# Side-chain swaps in a minibinder against a bacterial DUF1579 domain-containing protein

Target sequence: MPPVCKRMPNKYKPPPSGPLEHVLPRPCTSGRMSGMANEHEALAVFLGDWSASGTAYGADRQGTEWRSVHSSRWHTGDFFVVQDERANGPFDTMSFLGWDPERETYFSWSIENHGFAREYLVRRDGQVWTFSGETERATITFSADGRTQTHHWEFRPDDAWVTLCDRVATRVD

Starting binder sequence: EPKVDDEEARRNAIEALLEAMGGKASAEQITVTSARRGRDFWALVLKYVKDLDDPDKYLRYELVLDADGELIPGSLR

Backbone model:
């Protein structure tokens, strides 16, 4: 007998409000990643104080200098990273990063000073972290010593991904 | 306060998205679904229908215009 499709979950223990309900990864096939305990600990690479510079692009793809600082710390209990970023623009962004053990995925949620809230599915492959939204994505690559982050932000205005912002962040602490 | 009104902000937002699309889209494919006035900016949400014969398939974009109604670089996403 085929299962009946349910429109709403019958269990209510949501993760932090809303950010992951629309963008969940496909279940892992029988791969061997299920033995990874404490996946949230990998988020420690984001911690600390960072100063970044680079280029942000407009609609005509003209580059403008990007300058920002951001500070990341563990939220109480050491499961989630909280980040505050200030950039020329001006942009003032608060972000959360975490691991959802039930969905076996990282996630990120942010709010910023122009009144937008954003959600990303996040995947890690070694030193490379990818953030995926519907029309934007980012790749953040950490150096081997953990003292630089290279950011490549993109959006999709015409069926192809184009650069939104490139920057390099250097640890200052 | 922004120097451009709601109507100009909406027109400027559509033009910014069309420019980002490299001339491959037309204005009839784009709808401004939200325009919020800030202290010295406009925050806008746009809906883009790639195939007008299939309007239920669309993409959502966000952008910010400064007080002069110009796109803030890095805000269109």
């Amino acid at each position: 007998m085929p299962p009946v499709c349910k429109r709403m979950p019958n269990k209510y223990k949501p993760p932090p409000s809303g950010p992951l309900e629309h963008v969940l990864p496909r279940p892992c096939t029988s791969g061997r990643m299920s033995g990874m305990a404490n996946e949230h600990e990998a988020l420690a690479v984001f911690l600390g104080d960072w100063s970044a510079s680079g280029t942000a692009y407009g609609a005509d793809r003209q580059g403008t200098e990007w300058r920002s600082v951001h500070s990341s710390r563990w939220h109480t209990g050491d499961f989630f990273v909280v980040q505050d970023e200030r950039a020329n623009g001006p942009f003032d962004t608060m972000s959360f990063l975490g691991w959802d053990p039930e969905r076996e995925t990282y996630f990120s949620w942010s709010i910023e000073n122009h009144g937008f809230a954003r959600e990303y599915l996040v995947r890690r492959d070694g030193q490379v972290w990818t953030f995926s939204g519907e029309t934007e994505r980012a790749t953040i690559t950490f150096s081997a010593d953990g003292r630089t982050q290279t950011h490549h932000w993109e959006f999709r205005p015409d069926d192809a991904w184009v650069t939104l912002c490139d920057r390099v962040a250097t640890r200052v602490d | 306060e922004p120097k451009v009104d709601d109507e100009e902000a909406r027109r400027n937002a559509i033009e910014a998205l069309l420019e980002a699309m490299g001339g491959k889209a037309s204005a009839e494919q784009i709808t401004v679904t939200s325009a919020r006035r800030g202290r010295d900016f406009w925050a806008l949400v746009l809906k883009y229908v790639k195939d007008l014969d299939d309007p239920d398939k669309y993409l959502r974009y966000e952008l910010v215009l400064d007080a002069d109604g110009e796109l803030i670089p890095g805000s269109l996403r």

All structures and binding outcomes here are computational predictions, and none has been measured.

## R36F and R77K

Binder R36 hydrogen-bonds to the backbone of target G115, while the terminal R77 forms a salt bridge with target E136. The variant scores about level with the start, which remains the working design. In a shifted pose, F36 meets target P9 and K77 keeps the bridge, so neither arginine appears essential.

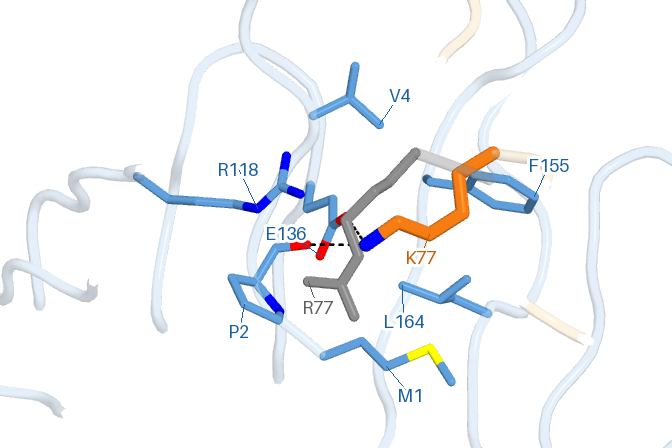
R77K near target R118, E136, F155 and L164, with the old side chain gray, the new one orange and target residues blue. In every panel, a dashed line is a polar contact in that particular model; a bond that most other predictions lack is treated as absent in the text.

## L71V and L76A

In the binder's tail loop, L71 rests on target G58 and A59, and L76 on target F155. By the score, this pair is inferior. V71 loses steady contact, and A76 trades its packing for a backbone hydrogen bond with target A59. Reduced nonpolar contact probably explains the cost.

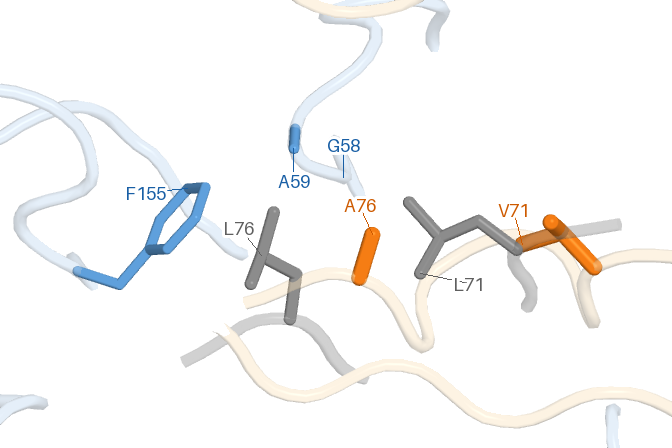
L71V and L76A beside target G58, A59 and F155.

## R36S and F41L

Binder R36, on the first strand, lies against target G115, and loop residue F41 against target H114. The result is far inferior by the score. The pose moves, S36 has no stable partner, and L41 only grazes target N113 and H114. The smaller side chains may leave this patch poorly covered.

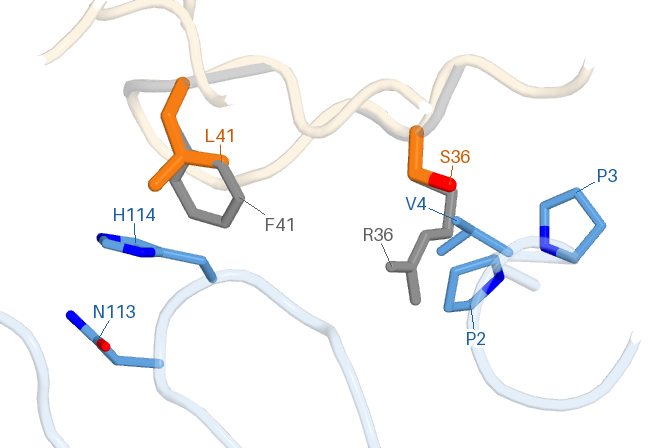
R36S and F41L near target N113 and H114, with the old binder overlaid on the new pose.

## K50H and V64G

Binder loop residue K50 pairs with target D159, and V64, on the third strand, touches target H114. This variant scores as markedly inferior, and no reliable pose emerges. Histidine is mostly uncharged and glycine tends to destabilize strands, so either swap could be responsible.

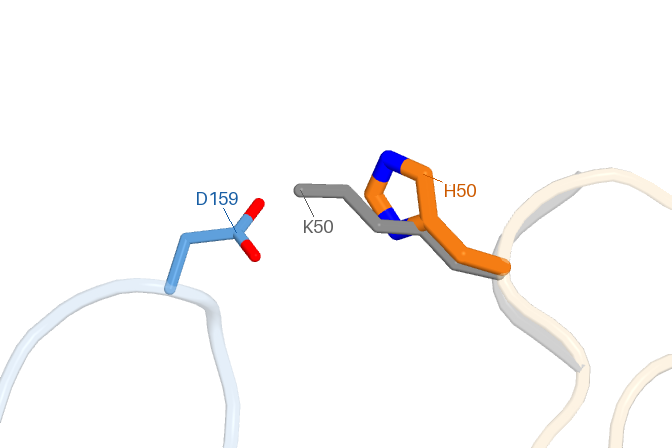
K50H near target D159, overlaid on the earlier pose.

## K50R and R60K

Binder K50 bridges to target D159, while R60, on the third strand, has a backbone hydrogen bond with target T135. The variant is superior by the score and becomes the working design. R50 reaches both target D158 and D159, despite the nearby positive R156, whereas K60 just brushes target E134 and T135. The added salt bridge may help, but the two swaps are not separated.

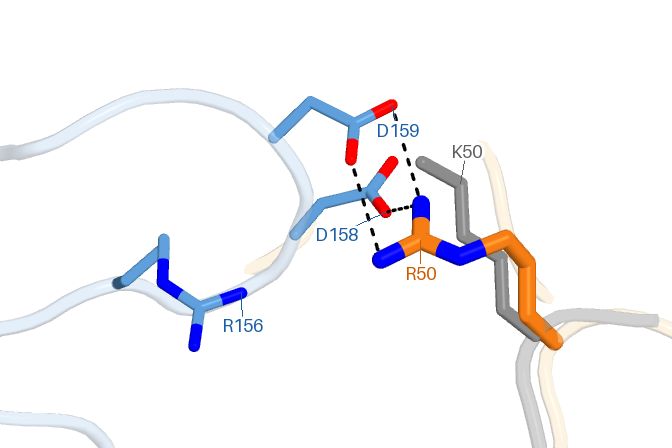
K50R beside target R156, D158 and D159.

## R37E and R50K

Binder R37, on the first strand, has no lasting target contact, and R50 pairs with target D158 and D159. The score is essentially unchanged, and neither swap is kept. E37 stays clear and K50 holds both bridges, suggesting that either positive residue suits this acidic loop.

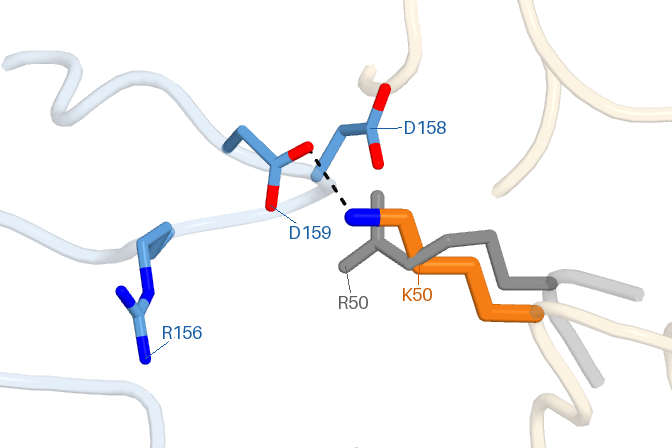
R50K beside target R156, D158 and D159.

## M21A and R50K

M21, on the binder's helix, leans on target P157, next to the aspartates held by binder R50. Together the swaps score as inferior. The binder shifts, and neither A21 nor K50 keeps steady contact. Since lysine is tolerated in the preceding variant, losing methionine's nonpolar reach is the likelier cause.

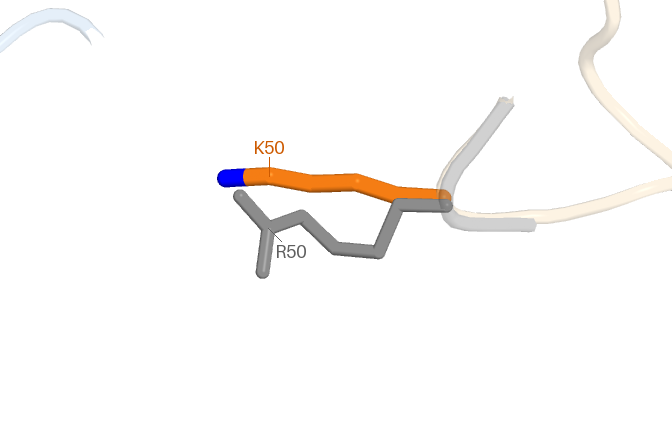
R50K with the old binder overlaid on the new pose and no target residue near enough to draw.

## A20L and I72L

Binder helix residue A20 touches target A59 and F155 and has a backbone hydrogen bond with R61; binder I72 covers target G89 and F91. Little changes in the score, so the working design stands. L20 lies on target A59 and D60, and L72 retains F91, perhaps preserving enough packing to offset losses elsewhere.

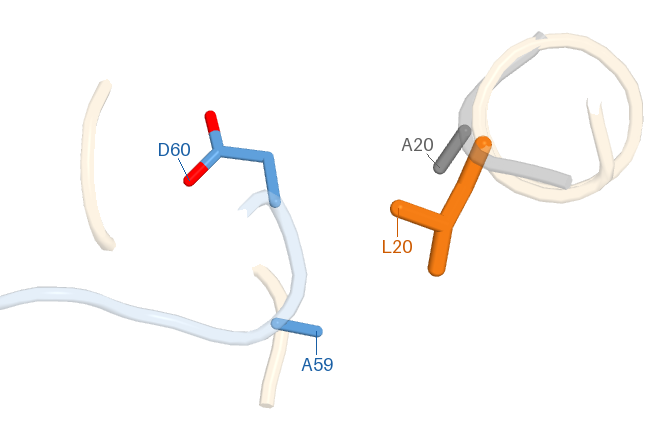
A20L near target A59 and D60, with the old binder overlaid on the new pose.

## A20S and R77Y

Binder A20 sits against target A59 and F155, while R77 bridges to target E136 and lies along R118 and L164. The score marks this variant as far inferior. With no dependable pose, contacts cannot explain why, though a hydroxyl in a nonpolar site or a bulky terminal ring might fit poorly.

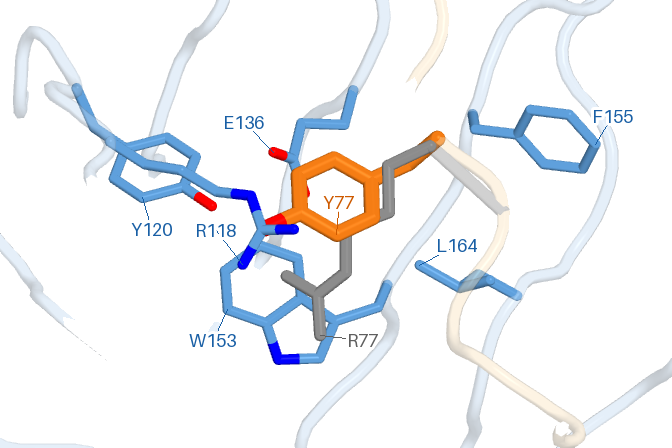
R77Y near target R118, E136, F155 and L164, overlaid on the earlier pose.

## A16I and R77Y

Binder helix residue A16 skims target A59, and R77 pairs with target E136. This combination is also greatly inferior by the score. I16 finds no steady partner, Y77 hydrogen-bonds to target R118 but forms no salt bridge, and binder G74 loses its backbone bond to target Y57. Tyrosine, shared by both setbacks, may disturb the tail, although it is never tested alone.

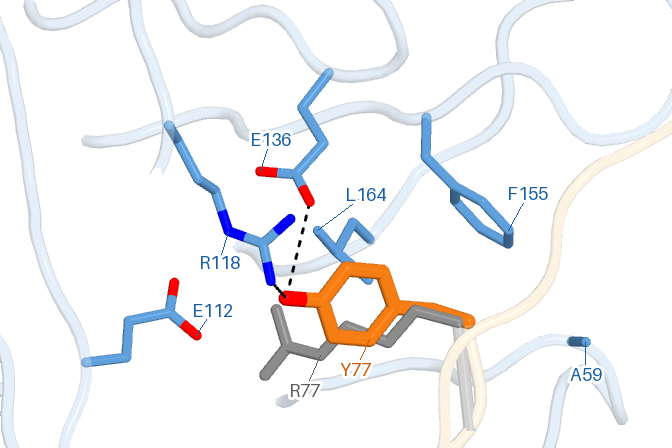
R77Y near target R118, E136, F155 and L164, with the old binder overlaid on the new pose.

## A16S and L63K

Binder A16 and third-strand L63 make only glancing contact with target A59 and F116, respectively. By the score the variant is far inferior, and its pose is uncertain. Little direct contact is at stake, so the polar replacements may instead upset the binder's own fold.

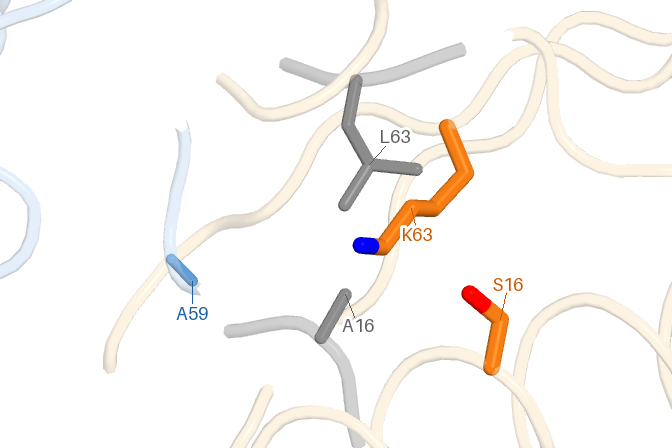
A16S and L63K with target A59.

## A43V and L63V

A43, on the binder's second strand, meets target H114 and F116, and binder L63 lightly touches the latter. The paired valines are inferior by the score. V43 keeps both partners and V63 disengages, while a shift in pose takes binder E19 off target A59 and D60. Extra bulk at 43 or altered internal packing at 63 could reseat the binder.

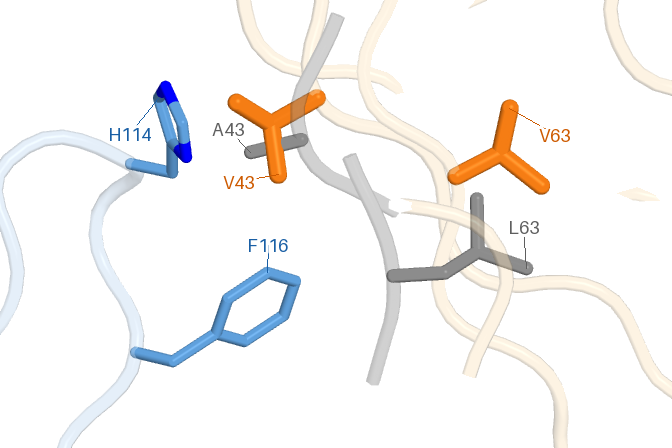
A43V and L63V beside target H114 and F116.

## G74V and R77S

In the binder's tail, G74 bonds backbone to backbone with target Y57, and R77 bridges to target E136. The variant proves inferior by the score. V74 gains packing that includes target W66 and F91, and S77 bonds to the backbone of target C5, but both original links disappear. Glycine may permit a backbone shape that valine resists.

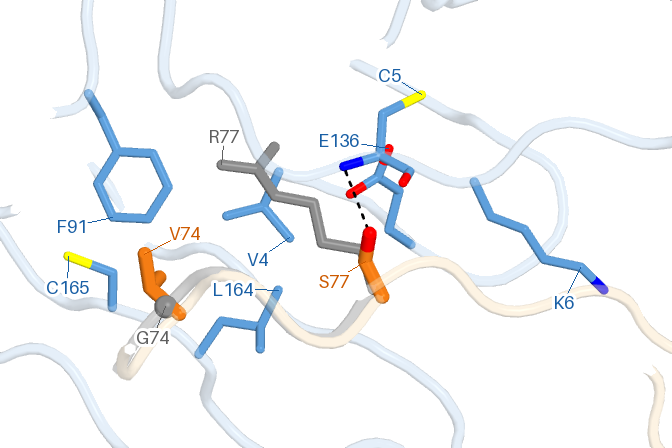
G74V and R77S near target V4, C5, F91, E136 and L164.

## R36N and F41V

Binder R36 and F41 cover target G115 and H114, respectively. Their replacement gives a far inferior score. V41 still touches target H114, but N36 makes no steady contact and the pose moves. As with R36S and F41L, shrinking both side chains seems to remove an anchor.

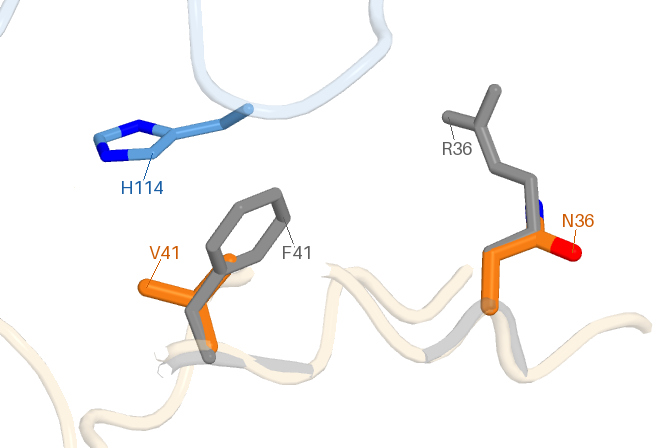
R36N and F41V near target H114, with the old binder overlaid on the new pose.

## R50K and Y61H

Binder R50 pairs with target D158 and D159. Third-strand Y61 lies against target T135, R156 and P157, hydrogen-bonding to the R156 backbone. The variant is far superior by the score and becomes the working design.

K50 keeps both bridges, while H61 rests on target F155 and P157 and bonds to the P157 backbone. Binder Y48 and L59 gain contact with target D158, including a hydrogen bond from Y48. Because R50K brings no gain in earlier pairings, histidine probably drives the improvement, its smaller ring perhaps letting the strands settle against this loop.

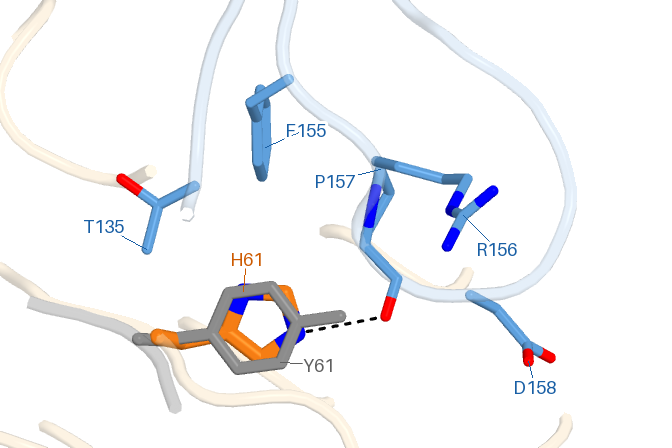
Y61H among target T135, F155, R156, P157 and D158.

## L71A and R77V

Binder L71 touches target G58 and A59, while R77 bridges to target E136 and contacts R118, F155 and L164. The score is comparable, and the swaps are not adopted. A71 loses contact, and V77 nestles against target T135, E136 and L164. Both the terminal salt bridge and L71 packing appear dispensable here, pointing to L76A as the likelier cost in its earlier pairing with L71V.

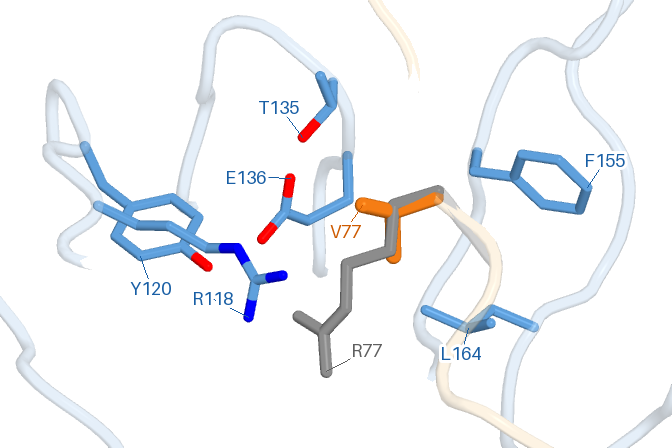
R77V near target R118, T135, E136 and L164.

## What the target wants from a binder

The best design overall comes from the R50K and Y61H variant and is far superior to the start by the score. Position 50 returns to lysine, leaving R60K and Y61H as the net changes.

Final sequence: EPKVDDEEARRNAIEALLEAMGGKASAEQITVTSARRGRDFWALVLKYVKDLDDPDKYLKHELVLDADGELIPGSLR

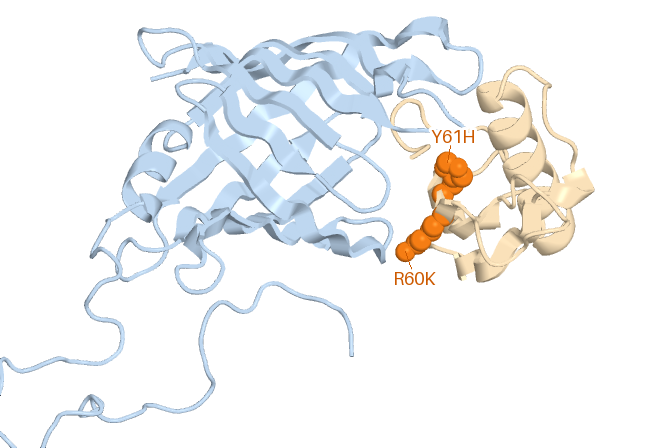
The final complex, with the target pale blue, the binder pale orange and side chains that differ from the start as orange spheres.

The predictions favor close engagement of target F155 through D159. On the binder, that means a compact hydrogen-bonding ring at 61, lysine or arginine at 50, a hydrogen bond from Y48, and sizeable nonpolar side chains at 21 and 76. In the final model, binder K60 and E62 also complement the charges of target E134 and R118.

At target H114 to F116, the favored binder keeps a large residue at 36, phenylalanine at 41, alanine at 43 and valine at 64. Its tail keeps glycine at 74 to pair with target Y57, while position 77 accepts arginine, lysine or valine.

The predictions disfavor shrinking binder positions 36 and 41 together, tyrosine at 77, and the variants carrying lysine at 63 or glycine at 64. Since every variant contains two swaps, these single-position preferences remain inferences.